# Designing a nanobody against a MarR family regulator

The target is a MarR family DNA-binding transcriptional regulator from Alphaproteobacteria, possibly a single domain of the protein. The site is mostly helical and mixes hydrophobic side chains with polar and charged ones.

Target sequence: MLATLFNTVPALVHDITRQVRYRFDARTRTIGVTRPQWRVLLVIARLDRPSQSEVAELLEVERITLCRMVDRLAEIGLVERRADPADRRVWRLHLTDKALPLIDRLSAIGEELESELLSVLTLEERDTLTDLLTRLRAGMASRDEDSAAADRNRAVA

Starting nanobody: EVQLVESGGGLVQPGGSLRLSCAASGRLFGINALGWFRQAPGKGRELVASINIRFGVTYYPDSVEGRFTISRDNAKRMVYLQMNSLRAEDTAVYYCAAMKRIYDPDSVAYWGQGTQVTVSS

A model of the two together, with the target as the first chain:
């Protein structure tokens, strides 16, 4: 693929991500849900009882698109909508027990692929890589926050 | 090899609360979940809560639903069990366990040493 033509850090990260995604998708073809569906399940698990708006923001999809995906997951019994105890106008998304075997299979596949990906690195190199990637992500988030704060301050002044 | 070390057990009055901790060390090859089991005198070990390591999905059997909360701190490699509204029947040795499947008590690969929880007036 054309993504392998460049060796800049962003290009390497992109190519690695694409190759991991391809291998993960291949191993999950028989899991009984599509990639969009299990991505929704994992985001719900990560955010712990999120609203539909929160899941839509994280997945970067329109609210109506997410609503349709949640409808399908609810129809097959993997997700439930429940009213927020503090605000009954808000619907919270809950994984059902039926989703647990799927989550276990996705987790096992993820662990297998991570082990394969990292097998060419020593344990020390793996720790260093994790640290470096974490610092890059944090640095990007800090610059976004600083820019938003500066823009708000100039608008007020 | 996985090592699991529990702490936080003790004596508590009915209606009280306790928080159990489990420190996990070693490599978790083939392990997808960490869980808490309990064993009352003369009884078998019973799963009370589990959490998926990679995704943080939780599971609770019906007997403890709403009273116990499992959580994790990945940076500290810790798993916690918050137990509220404790009853005499919650008296047991509580074990941390490394499990292959979040919902399956027969999938335990490693056990901790256990910590005693006693609920009495």
């Amino acid at each position: 693929m054309l993504a392998t033509l460049f060796n800049t850090v962003p290009a390497l990260v992109h190519d690695i991500t694409r190759q991991v995604r391809y291998r993960f998708d291949a191993r999950t073809r028989t899991i009984g849900v599509t990639r969009p569906q299990w991505r929704v399940l994992l985001v719900i698990a990560r955010l712990d009882r999120p609203s539909q708006s929160e899941v839509a923001e994280l997945l970067e999809v329109e609210r109506i698109t997410l609503c349709r995906m949640v409808d399908r997951l609810a129809e097959i019994g993997l997700v439930e909508r429940r009213a927020d105890p503090a605000d009954r106008r808000v619907w919270r998304l809950h994984l059902t027990d039926k989703a647990l075997p799927l989550i276990d299979r996705l987790s096992a596949i993820g662990e297998e692929l991570e082990s394969e990906l990292l097998s060419v690195l020593t344990l020390e190199e793996r720790d260093t890589l994790t640290d470096l990637l974490t610092r890059l992500r944090a640095g990007m988030a800090s610059r976004d926050e600083d820019s938003a704060a500066a823009d708000r301050n100039r608008a007020v002044a | 090899e996985v090592q699991l070390v529990e702490s936080g057990g003790g004596l508590v009055q009915p209606g009280g609360s306790l928080r159990l901790s489990c420190a996990a060390s070693g490599r978790l090859f083939g392990i997808n979940a960490l869980g808490w089991f309990r064993q009352a005198p003369g009884k078998g070990r019973e799963l009370v809560a589990s959490i998926n390591i990679r995704f943080g999905v939780t599971y609770y059997p019906d007997s403890v639903e709403g009273r116990f909360t499992i959580s994790r701190d990945n940076a500290k490699r810790m798993v916690y069990l918050q137990m509220n509204s404790l009853r005499a029947e919650d008296t047991a040795v509580y074990y941390c366990a490394a499990m292959k499947r979040i919902y399956d008590p027969d999938s335990v690969a490693y056990w901790g040493q256990g910590t005693q929880v006693t609920v009495s007036s």

Numbering is sequential along each chain, rather than following an antibody scheme. All structures here are modeled, so read every effect on binding as a prediction, not a measurement. Each design is built on and compared with the baseline, the best design so far. Substitutions are always in the binder.

## F55M and I102Y

Would F55M with I102Y be expected to raise or lower binding? Lower it greatly, most likely.

In the baseline, CDR2's F55 rests against target L42, L106 and S107, while CDR3's I102 contacts target D104 and hydrogen-bonds to it through its backbone. The variant cannot be placed reliably, and either substitution could be responsible.

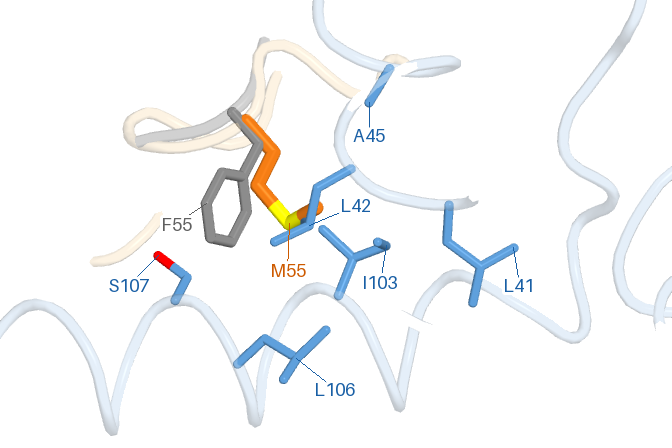
F55M is overlaid on the earlier pose near target L42, L106 and S107, with the old side chain gray, the new one orange and target residues blue. Throughout, dashed lines are the polar contacts of just the one model drawn; only those that persist from model to model count as bonds in the text.

## N52P and I102L

Do N52P and I102L sacrifice binding strength? Yes, predicted strength falls.

CDR2's N52 hydrogen-bonds to target S107, which proline's side chain cannot do, and leucine reshapes the residue beside target D104. No dependable pose emerges to separate these effects.

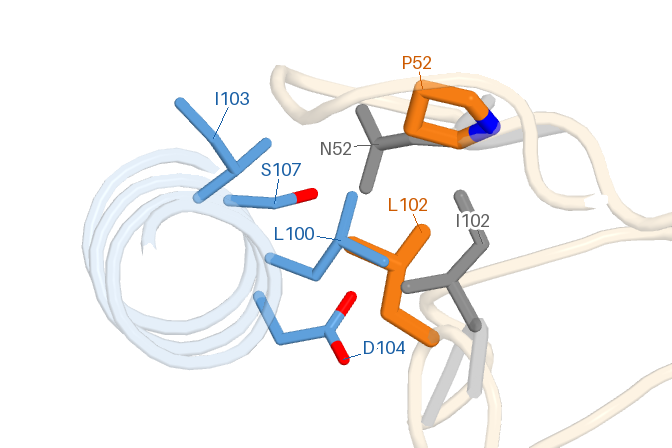
N52P and I102L are overlaid on the earlier pose near target I103, D104 and S107.

## L28Y and T58M

Do L28Y and T58M disrupt association with the target? No, predicted association is about the same.

CDR1 position 28 only grazes target E111 with either side chain. In CDR2, M58 brushes target D48, where threonine had no consistent contact. Both positions appear peripheral, and a new salt bridge from binder R27 to target D127 brings no evident benefit.

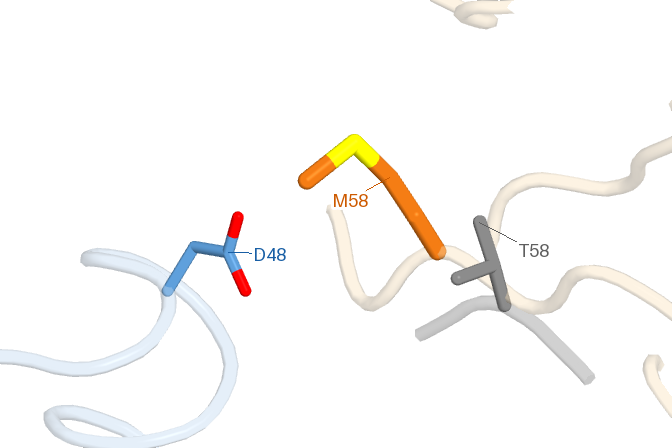
T58M is shown beside target D48.

## N32T and N52Y

Up, down or flat: how do N32T and N52Y affect predicted binding? Sharply down.

Both asparagines, in CDR1 and CDR2, hydrogen-bond to target S107. Threonine has less reach, and tyrosine may crowd this spot, but the variant's position is too uncertain to confirm either idea.

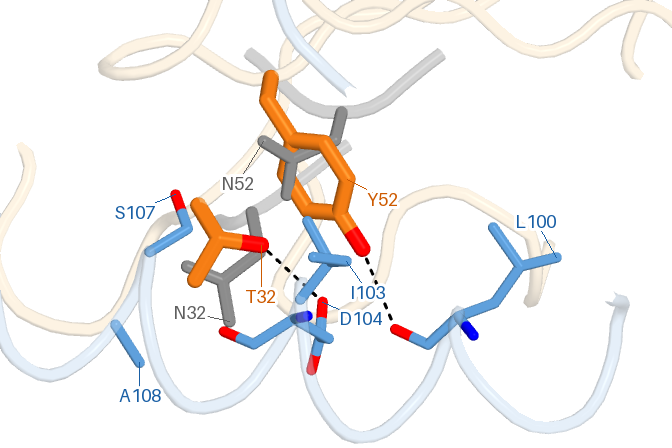
N32T and N52Y are shown near target I103, D104 and S107.

## V57A and Y59W

Would V57A with Y59W be expected to raise or lower binding? Raise it greatly, most likely.

In CDR2, valine contacts target A45 and I103, whereas alanine keeps only I103. Tryptophan lies against target L100, as tyrosine did. Binder N52 gains contact with target I103, and binder R27 pairs with target D127. A smaller residue beside a broader ring may seat the loop better, though neither earns separate credit. Both enter the baseline.

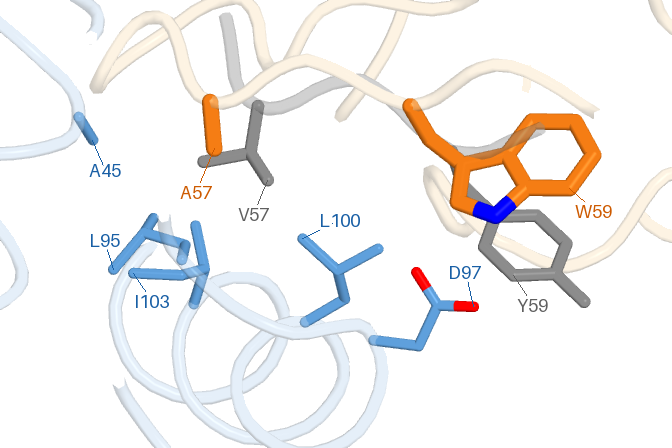
V57A and Y59W are shown near target A45, L100 and I103.

## F29H and Y103F

Do F29H and Y103F sacrifice binding strength? No, predicted strength is roughly preserved.

CDR1 position 29 still skims target E111 but loses a faint contact with L123. CDR3's F103 keeps target L100 while losing P101, and binder R27 loses its salt bridge. Tyrosine's hydroxyl seems dispensable, but the baseline stands.

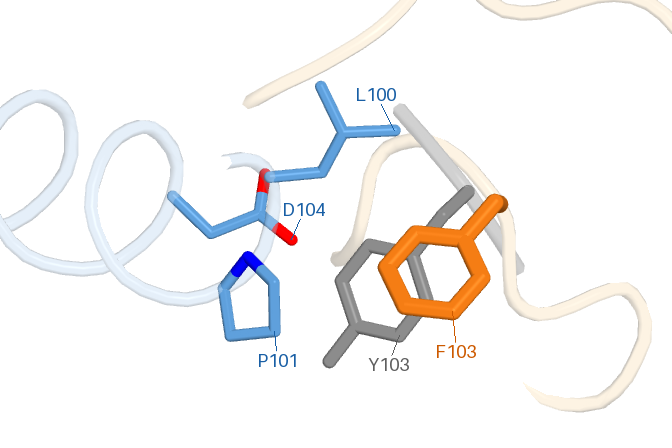
Y103F is shown near target L100, P101 and D104.

## G56Y and A57G

Do G56Y and A57G disrupt association? Yes, predicted association is severely disrupted.

In the baseline's CDR2, G56 lightly touches target A45, and A57 meets target I103. Moving the glycine removes that methyl group and may change the loop's shape. Without a trustworthy pose, the cause stays open.

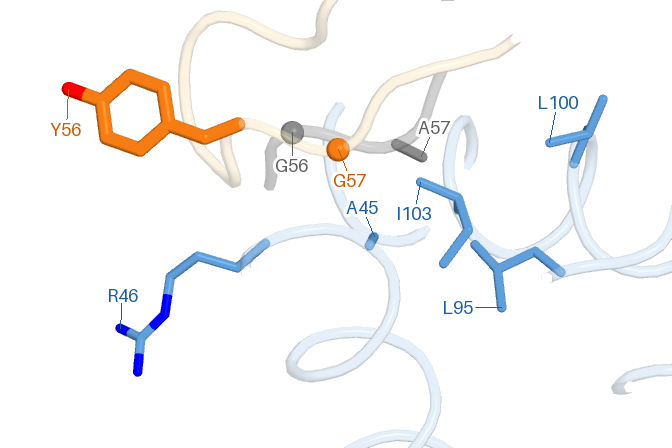
G56Y and A57G are shown near target A45, R46 and I103.

## Y103S

Up, down or flat: how does Y103S affect predicted binding? Up.

Tyrosine lies against target L100 and P101, while serine only brushes L100. Binder N32 gains a hydrogen bond to target D104's backbone, and binder R27 loses its salt bridge. Removing the ring may let the binder settle more comfortably against this helix. S103 joins the baseline.

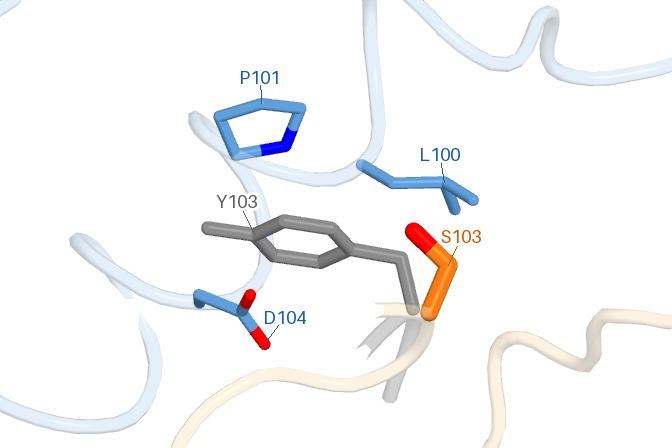
Y103S is shown near target L100, P101 and D104.

## F55W

Would F55W be expected to raise or lower binding? Lower it, most likely.

Tryptophan keeps phenylalanine's contacts with target L42, I103, L106 and S107, plus the backbone hydrogen bond to R46, and also reaches F24. The contacts do not explain the loss, though the larger ring may strain the fit.

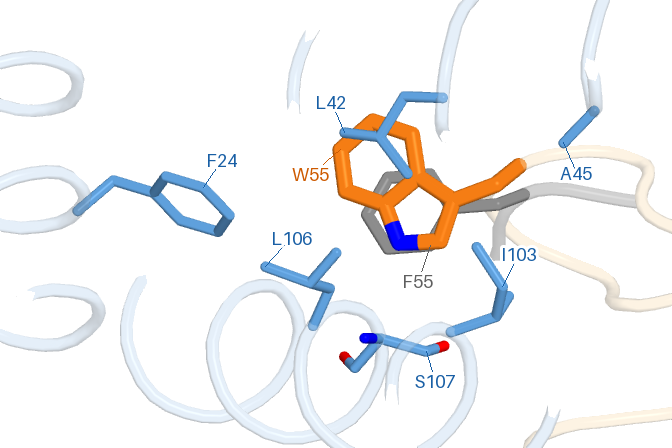
F55W is shown among target F24, L42, I103, L106 and S107.

## F29V and F55N

Do F29V and F55N sacrifice binding strength? Yes, much of the predicted strength is lost.

Binder F29 scarcely reaches target E111, whereas F55 occupies the largely hydrophobic patch around target L42, I103 and L106. A polar amide there is the likelier problem, but the substitutions come together and yield no reliable pose.

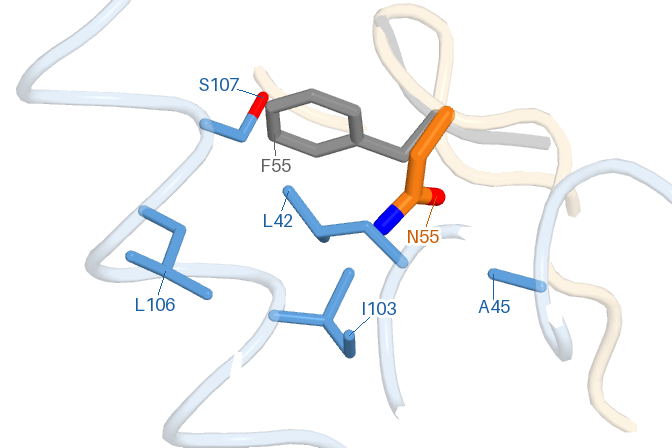
F55N is overlaid on the earlier pose near target L42, I103 and L106.

## I31L and A57I

Do I31L and A57I disrupt association? Yes, predicted association suffers badly.

CDR1 position 31 loses its faint contact with target E111, while I57 touches target A45 as well as I103. Despite some new contacts elsewhere, binder F55 leaves target I103, and binder N32 and I102 lose interactions with target D104. Bulk at position 57 may displace its neighbors, although I31L could contribute.

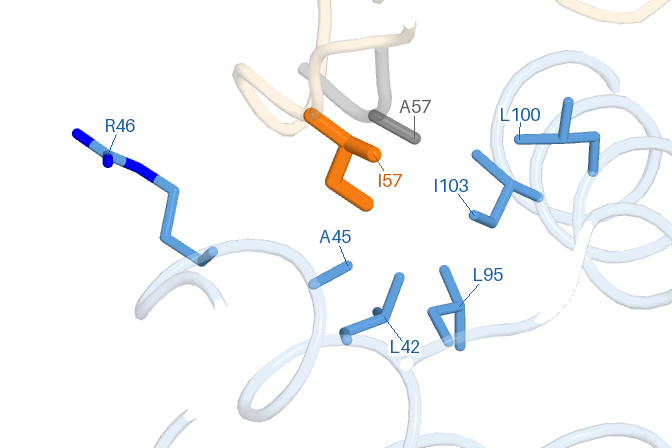
A57I is shown near target A45 and I103.

## G56Y and R101K

Up, down or flat: how do G56Y and R101K affect predicted binding? Up.

Y56 rests against target R46, where glycine only grazed A45. CDR3's K101 contacts acidic target D104 more fully than arginine did. Binder R27 and framework E65 gain salt bridges to target D127 and R82, respectively, while a few other contacts lapse.

Both substitutions join the baseline, with credit unresolved. Since tyrosine fits here, the earlier loss probably involved A57G.

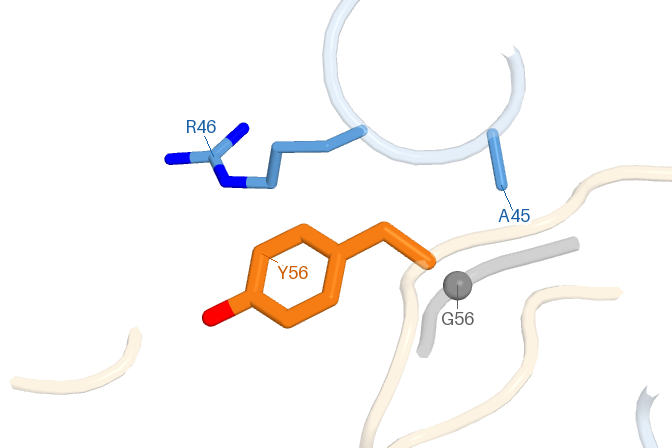
G56Y is shown near target A45 and R46.

## N32Q and Y56G

Would N32Q with Y56G be expected to raise or lower binding? Neither; it would likely stay about the same.

Glutamine keeps the hydrogen bond to target S107 and adds bonds to E111 and the A108 backbone. Glycine gives up the contact with target R46. The effects may cancel, or both may be small. The baseline keeps N32 and Y56.

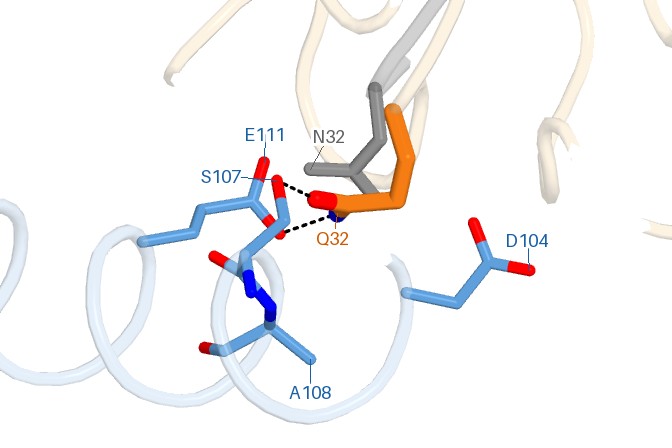
N32Q is shown near target S107, A108 and E111.

## S103E

Does S103E sacrifice binding strength? Yes, predicted strength drops steeply.

In the current baseline, S103 touches target L100 and P101 and hydrogen-bonds to D104 through both backbone and side chain. Glutamate retains only L100 and brings negative charge near target D97, suggesting repulsion. Binder W59 also loses its hydrogen bond to D97, and binder E65 its salt bridge to target R49.

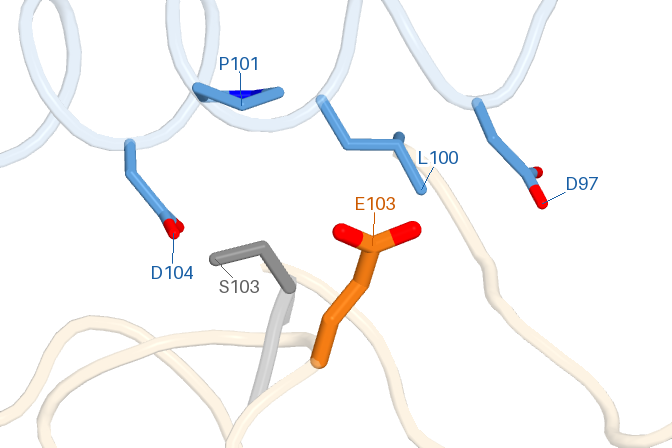
S103E is shown near target D97, L100, P101 and D104.

## N32L

Does N32L disrupt association? No, predicted association is essentially unaffected.

Leucine trades asparagine's hydrogen bond to target S107 for close contact with D104, S107 and A108. Binder G30 loses a backbone bond to target E111. Nonpolar contact may compensate, so polarity at position 32 seems optional. The baseline stays.

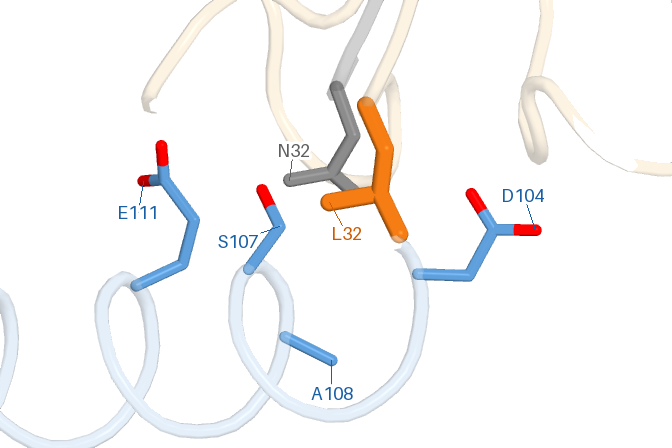
N32L is shown near target D104, S107 and A108.

## What this target wants from a binder

The best design carries G56Y, V57A, Y59W, R101K and Y103S. It has a confidently modeled interface and is predicted to bind far better than the start.

Final nanobody: EVQLVESGGGLVQPGGSLRLSCAASGRLFGINALGWFRQAPGKGRELVASINIRFYATWYPDSVEGRFTISRDNAKRMVYLQMNSLRAEDTAVYYCAAMKKISDPDSVAYWGQGTQVTVSS

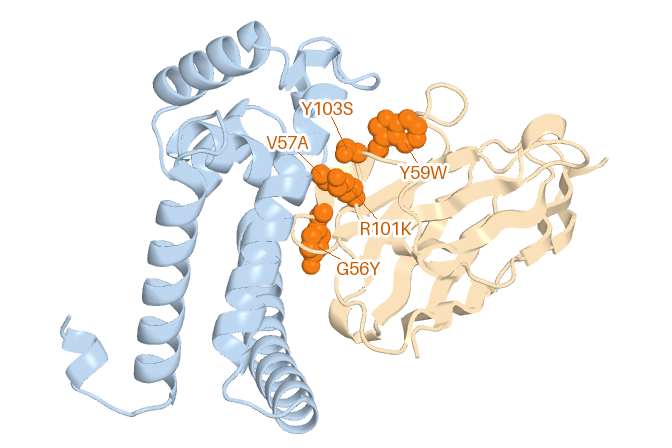
The final complex shows the target in pale blue, the binder in pale orange and the changed side chains as orange spheres.

The predictions favor an interface centered on CDR2. Binder F55 fits among target F24, L42 and L106, small A57 meets target I103, and W59 covers target L100 while hydrogen-bonding to D97. Binder N52 bonds to target S107, and R54 pairs with target E114, although R54 is never varied. Binder Y56 against target R46 is compatible, without being clearly necessary.

In CDR3, they favor K101 and I102 beside target D104, with a small, uncharged, polar residue at binder position 103. Binder position 32 is more permissive, accepting amides or leucine.

The clearest things to avoid are tryptophan at binder position 55 and glutamate at 103. Paired substitutions also caution against methionine or asparagine at 55, glycine or isoleucine at 57, and replacing N52 or I102. Throughout, the predictions appear to reward fit and compatible charge more than added contact.